An exposed aromatic ring is awkward to bind: a partner has to cover it closely while also satisfying the charges and backbone groups around it. This site on the lineage-specific thermal regulator protein from Actinomycetota poses that problem several times over, with tyrosines and a tryptophan set among glycines, prolines and basic side chains.

The target sequence is: MADQPWPSEWLRGLLSLAVRRTLLEGPTYGYAISTALAEAGFGDVKGGTLYPLLSRLEASGDITSEWRQGDNGPGRKYFRLTPDGESRFQQEATKWAEFAQHTTRFINKEAT

The starting design, a helical minibinder of 81 residues, is: SEERRRKLEEFADLLYSYFEFEIEKALARGERSLLEEFAEEIMEGAEEIIRAFGGYTEEEQREILRRGREMYREVVREYLQ

Here is the predicted structure of the unmutated complex.
């Protein structure tokens, strides 16, 4: 599959963390987020998947947005982590690392 | 109401940003000539965005999508010139 290196159901559970991770680098816009995720090897995230997530993250107070005038084109909506959003990201990323280790160990467990 | 109007303007801004996302993606892939062909898939994404944004009646959602389709067509027409 040209633009999906992983099963979509795997990414679905991780996408919120991955998106917030891209925002640690600073405020940015939707296409740049999608590009960063593709460059990190997560495949092509559709706007129809990304933008509902961005809307939910803003509603929960994890991110905020502002309109910025473009340098050589139309203005763009930029997203950024809020202080609370960054704190929640750090906590969730730690817990995800634990979950990933647990899951891998369980799946690879030998039948006895 | 004025609060309702402000919320609709806020959503229109988000939807426009989503359309720019799809256009930039198509241009980066050399798919400029396919933008009108992608319209239905792109509007399916717009429906998902409305649901996640929340706070709209079904009637309001239909009106927003109708105007969004018009907006998408206008933006695509400009890019196809």
């Amino acid at each position: 599959m040209a633009d999906q290196p992983w099963p979509s159901e795997w990414l679905r559970g991780l996408l919120s963390l991955a998106v917030r991770r891209t925002l640690l680098e600073g405020p940015t816009y939707g296409y740049a987020i999608s590009t960063a995720l593709a460059e990190a090897g997560f495949g092509d995230v559709k706007g129809g998947t990304l933008y509902p997530l961005l809307s939910r993250l803003e509603a929960s107070g994890d991110i905020t947005s502002e309109w910025r005038q473009g340098d050589n084109g139309p203005g763009r909506k930029y997203f950024r982590l809020t202080p609370d959003g960054e704190s929640r990201f750090q906590q969730e990323a730690t817990k995800w690392a634990e979950f990933a280790q647990h899951t891998t160990r369980f799946i690879n467990k030998e039948a006895t | 109401s004025e609060e309702r109007r402000r919320k609709l303007e806020e959503f229109a801004d988000l939807l426009y940003s989503y359309f720019e996302f799809e256009i930039e993606k198509a241009l980066a892939r050399g798919e400029r000539s396919l933008l009108e062909e992608f319209a239905e898939e792109i509007m399916e994404g717009a429906e998902e965005i409305i649901r996640a944004f929340g706070g709209y009646t079904e009637e309001e959602q239909r009106e927003i999508l109708r105007r969004g389709r018009e907006m998408y067509r206008e933006v695509v027409r400009e890019y196809l010139q």

The structures and binding effects described here are all inferred by computation, not observed in experiments. The binder's first helix runs across target Tyr31, Tyr51 and Trp67, while its second meets target Tyr51 and Pro52. Each candidate carries one or more swaps in the binder and is compared with the baseline, the best design so far.

We begin with F19L, at a first-helix phenylalanine that has no lasting contact with the target. If tested, it should come out about level with the baseline. Leu19 stays out of the interface too, which probably explains why the ring is not missed.

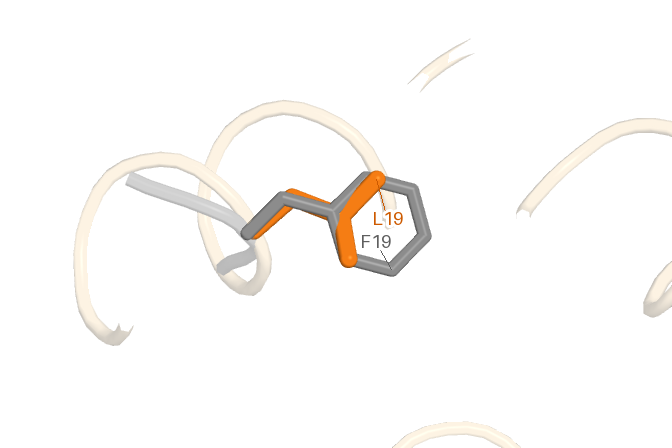
F19L is shown with the old side chain gray and the new one orange; target residues, blue in close-ups, are too distant to appear here. In every panel, a dashed line is a polar contact in that particular model; only those that persist from model to model count as bonds in the text.

E20D shortens a first-helix glutamate that only grazes target Trp67, Pro74, Gly75 and Arg76. Carrying it, the binder is predicted to attach about as firmly as before. Asp20 forms a salt bridge with target Arg76, and binder Phe53 settles against target Ser55, but these additions bring no clear benefit.

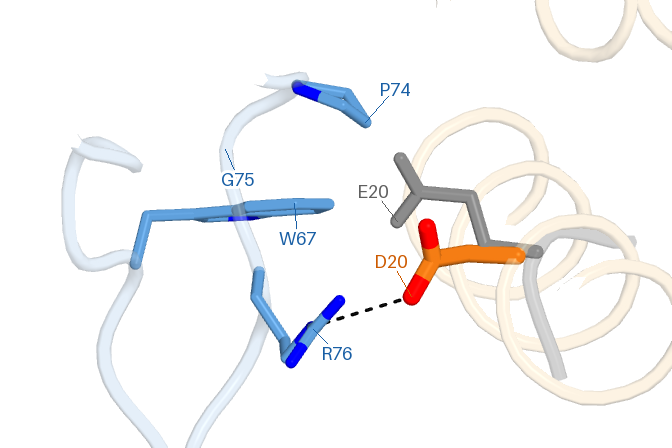
E20D is shown beside target Trp67, Pro74, Gly75 and Arg76.

A28G removes a methyl group that rests on target Tyr31, late in the first helix. The computed verdict is neutral. Gly28 hardly reaches the ring, so this peripheral contact seems to contribute little.

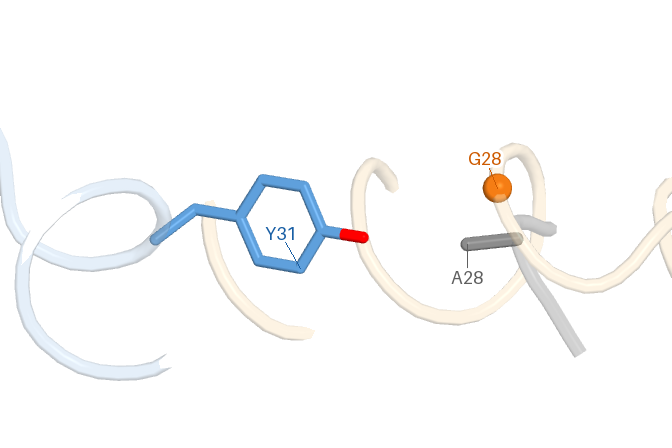
A28G appears next to target Tyr31.

F21Y adds a hydroxyl to the first-helix ring that nestles among target Gly30, Tyr31, Ser34, Gly47, Leu50 and Tyr51. Assuming the binder acquires it, the complex is expected to be less stable. No reliable pose emerges. My reading is that this snug hollow has little room for a hydroxyl, which would also be costly to strip of water.

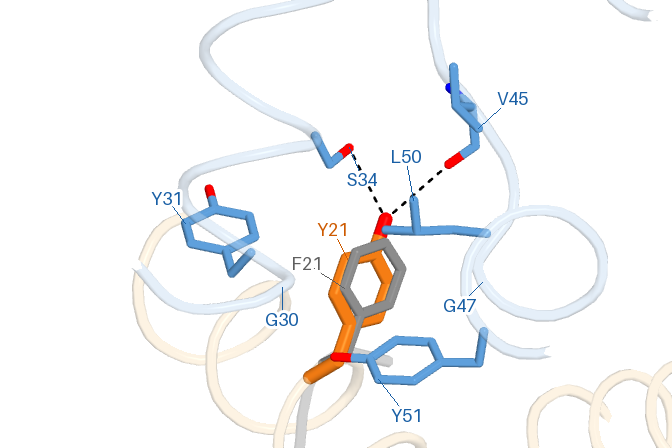
F21Y is drawn with target residues including Gly30, Tyr31, Ser34, Leu50 and Tyr51.

E24D shortens the first-helix glutamate that lies against target Tyr31 and pairs with target Arg76. Computed against the baseline, the outcome is positive for binding. Asp24 keeps both interactions, and binder Phe53 gains contact with target Ser55. That contact also appears with the neutral E20D and A28G, so the contacts do not explain the improvement. E24D is the first swap carried forward.

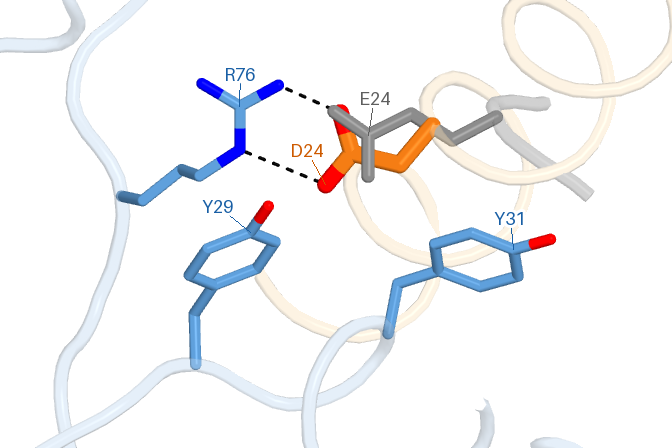
E24D is shown with target Tyr29, Tyr31 and Arg76.

Y79L replaces a third-helix tyrosine that, in this baseline, leans on target Pro74. If tested, the candidate should rank about even. Leu79 has no persistent partner on the target, suggesting that this contact with the loop is dispensable.

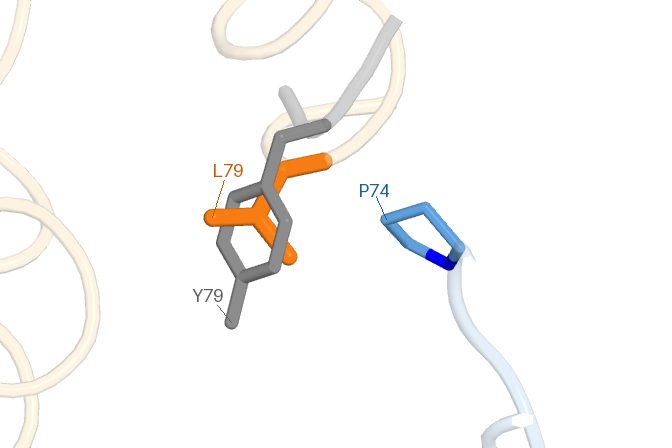
Y79L appears beside target Pro74.

F21M puts a flexible thioether in place of the ring in the hollow between target Tyr31 and Tyr51. With it, the binder is predicted to hold less firmly. Met21 still meets target Gly30, Tyr31, Leu50 and Tyr51, but no longer Ser34 or Gly47. Binder Lys25 gains hydrogen bonds to target Ser34 and the Val45 backbone, while binder Ala28 leaves target Tyr31. The new bonds apparently cannot make up for a less completely filled hollow.

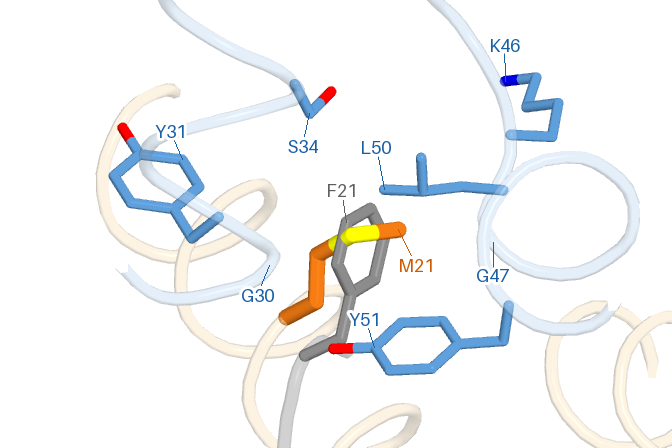
F21M is drawn among target Gly30, Tyr31, Ser34, Lys46, Gly47, Leu50 and Tyr51.

K25V/I49S/A52P alters two helices. In the first, Lys25 lies along target Tyr31; in the second, Ile49 covers target Gly48, Tyr51 and Pro52, and Ala52 touches that same proline. The predicted verdict is a large loss. The binder can no longer be placed with confidence. Serine gives up nonpolar surface, proline disrupts helical hydrogen bonding and valine is a poor helix former, so any of them could contribute.

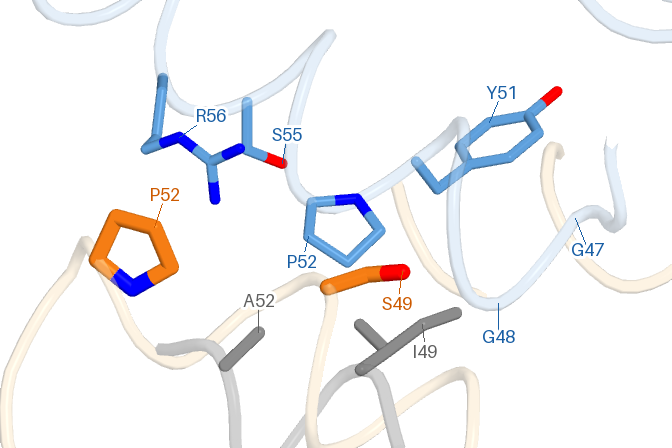
I49S and A52P are shown with target Gly47, Gly48, Tyr51, Pro52, Ser55 and Arg56.

I49Y changes only the isoleucine over target Gly48, Tyr51 and Pro52. Assuming this swap, the modelled complex is far less stable. There is no trustworthy pose to inspect, but a long, rigid phenol is plausibly too large for a spot so near the target's helical backbone.

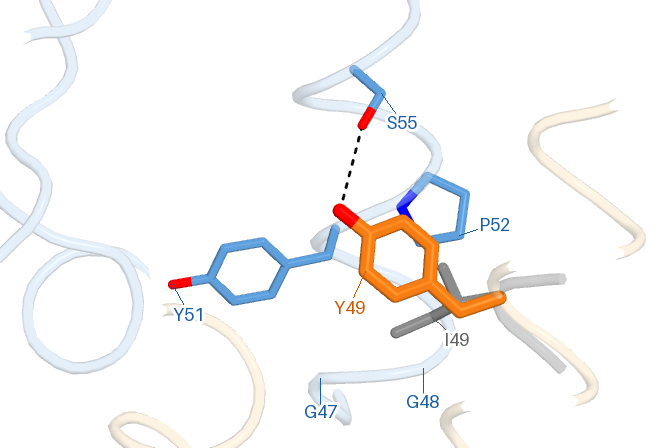
I49Y appears with target Gly47, Gly48, Tyr51, Pro52 and Ser55.

K25E/I42L/G45A reverses the charge of the lysine on target Tyr31 and changes two second-helix residues: Ile42, which has no regular target contact, and Gly45, which brushes target Gly48. The computed outcome is strongly negative for binding. Again the pose is uncertain. Glu25 might be repelled by target Asp44, or the Ala45 methyl might crowd target Gly48, but this candidate cannot separate the effects.

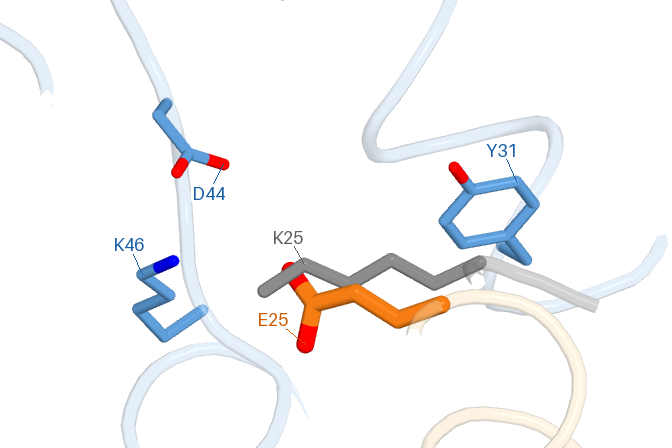
K25E is drawn near target Tyr31, Asp44 and Lys46.

E20Q turns an acid into an amide of the same length, where Glu20 skims target Trp67 and the stretch from Pro74 to Lys77. If tested, it should come out far ahead of the baseline. Gln20 lies against target Trp67 and hydrogen-bonds to the Gly75 backbone. Binder Ser17 also gains a hydrogen bond to target Tyr51, and binder Phe21 reaches target Lys46. Unlike either carboxylate tried here, an amide can donate a hydrogen bond to a backbone carbonyl, and it is easier to bury beside a ring, which likely accounts for the advantage. E20Q joins E24D in the baseline.

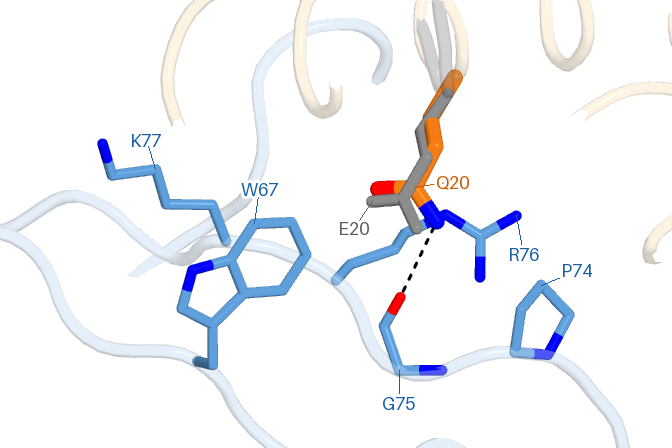
E20Q is shown with target Trp67, Pro74, Gly75, Arg76 and Lys77.

S17A takes the hydroxyl from a first-helix serine that touches target Tyr51 and Lys77, bonding to the tyrosine through both side chain and backbone. Carrying it, the binder is expected to attach with about equal firmness. Ala17 loses only the side-chain bond and adds contact with target Trp67, perhaps an even trade. The baseline keeps serine.

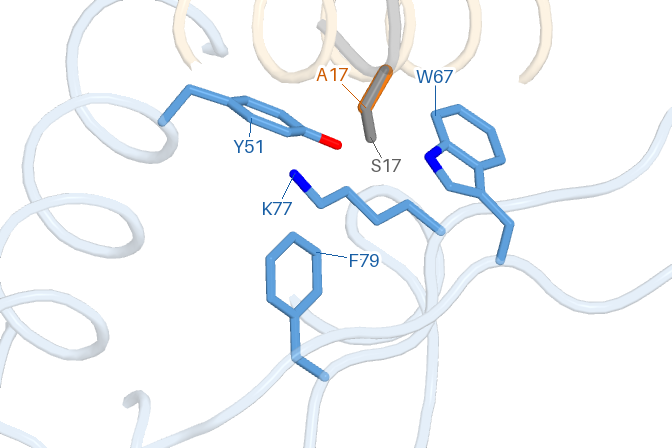
S17A appears among target Tyr51, Trp67, Lys77 and Phe79.

F11M/S17A/F53L combines that serine swap with changes at first-helix Phe11, which has no stable target contact, and second-helix Phe53, which rests on target Ser55. The computed verdict is a large gain. Met11 stays off the interface, Ala17 behaves as it does alone, and Leu53 meets target Pro52 as well as Ser55. A better fit of leucine against the proline is a tempting explanation, but an indirect effect of Met11, or cooperation among the swaps, is also possible. All three enter the baseline.

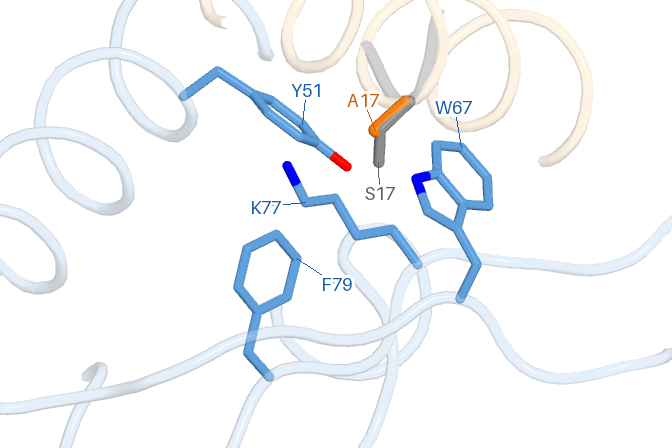
The S17A swap of this candidate is drawn with target Tyr51, Trp67, Lys77 and Phe79.

D24E restores the longer acid where Asp24 contacts target Tyr31 and Arg76. Assuming the binder acquires it, the complex is predicted to be about as stable as before. Glu24 keeps the tyrosine contact and the salt bridge and now also lies against the arginine, while binder Phe21 loses target Lys46. Aspartate stays, though its earlier advantage seems to depend on the surrounding sequence.

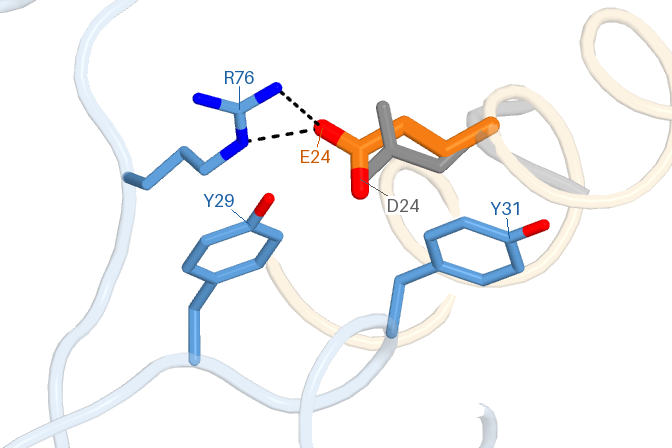
D24E is shown beside target Tyr29, Tyr31 and Arg76.

Y16W enlarges the first-helix ring that sits against target Trp67. Computed against the baseline, the outcome is essentially flat for binding. Trp16 keeps the same partner, and binder Ala17 loses its packing against target Tyr51. The extra aromatic surface seems to find nothing more to cover.

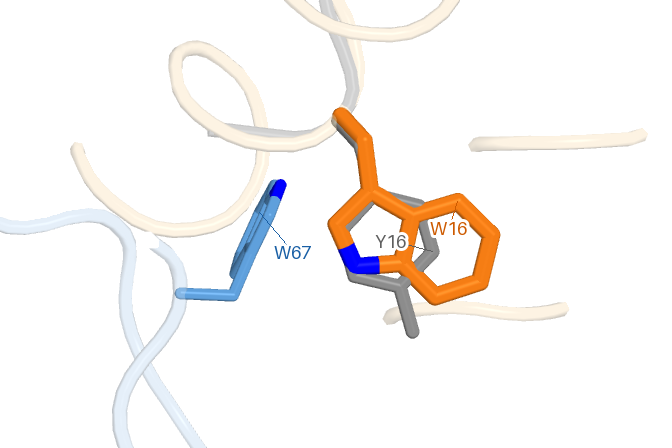
Y16W appears next to target Trp67.

Y16Q/D24W/L53S replaces the tyrosine on target Trp67, the aspartate at target Tyr31 and Arg76, and the leucine over target Pro52 and Ser55. If tested, it should fall far behind the baseline. Gln16 still touches the tryptophan, but Trp24 lies on the arginine without the salt bridge or tyrosine contact, Ser53 disengages, and binder Phe21 loses target Lys46. The lost charge pair and nonpolar cover probably both matter, in unknown proportions.

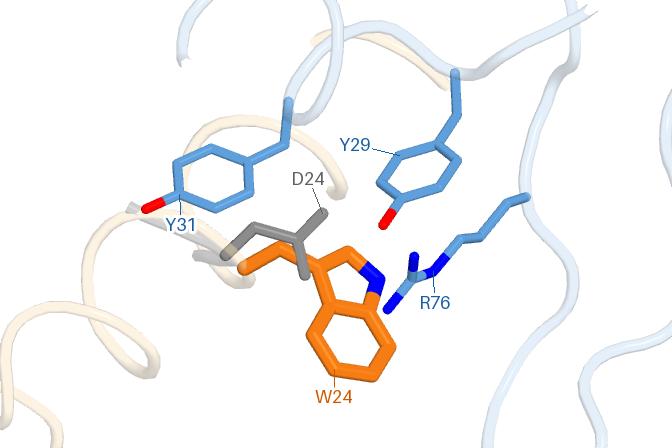
D24W is drawn with target Tyr29, Tyr31 and Arg76.

A17S returns a hydroxyl to the position tucked among target Tyr51, Trp67 and Lys77. With it, the binder is predicted to hold about as firmly. Ser17 keeps these contacts and regains its side-chain bond to the tyrosine, which may only repay the cost of desolvating the hydroxyl. Alanine remains.

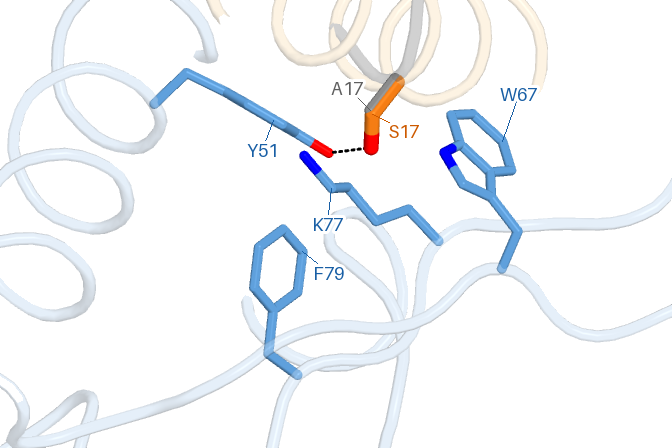
A17S is shown among target Tyr51, Trp67, Lys77 and Phe79.

A17K puts a long, positive side chain in place of that same alanine, whose backbone bonds to target Tyr51. The predicted verdict is a large loss. Lys17 still touches target Tyr51 and Lys77 and forms a salt bridge with target Glu58, but its charge sits close to that of Lys77. The backbone bond disappears, and binder Asp13 and Tyr16 both leave target Trp67. Crowding and repulsion likely pry this part of the helix away.

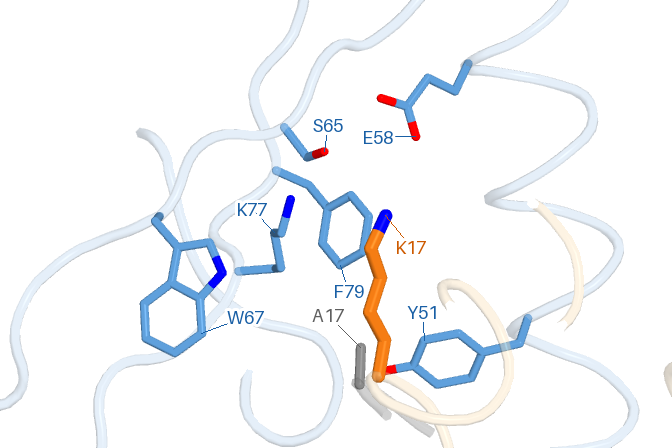
A17K appears with target Tyr51, Glu58, Ser65, Trp67, Lys77 and Phe79.

The best design of the series thus carries F11M/S17A/E20Q/E24D/F53L. It is predicted to bind far better than the start, and its interface is modelled with confidence.

Its sequence is: SEERRRKLEEMADLLYAYFQFEIDKALARGERSLLEEFAEEIMEGAEEIIRALGGYTEEEQREILRRGREMYREVVREYLQ

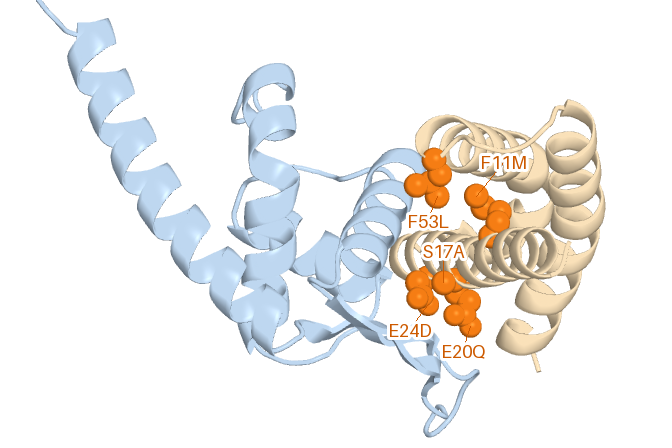
The final complex is shown with the target pale blue, the binder pale orange and the side chains that differ from the start as orange spheres.

The predictions favor a binder whose first helix seats Phe21 between target Tyr31 and Tyr51, where neither tyrosine nor methionine serves as well. They prefer glutamine at binder position 20, reaching target Trp67 and the Gly75 backbone, and a small residue at 17, alanine or serine. An acid at binder position 24 pairs with target Arg76, with either length acceptable in the final setting, and tyrosine or tryptophan at 16 covers target Trp67. On the second helix, they favor medium-sized aliphatic side chains against target Pro52: Ile49 and, on evidence from combined swaps only, Leu53. Binder positions 19, 28 and 79 tolerate the swaps tried.

The clearest things to avoid are a long cation at binder position 17 and a bulky phenol at 49. Proline in the second helix, serine at 49 or 53, tryptophan at 24 and changes to binder Lys25 or Gly45 deserve caution, although none is tested alone. An added salt bridge or hydrogen bond is not enough by itself to improve predicted binding here; the side chain also has to fit.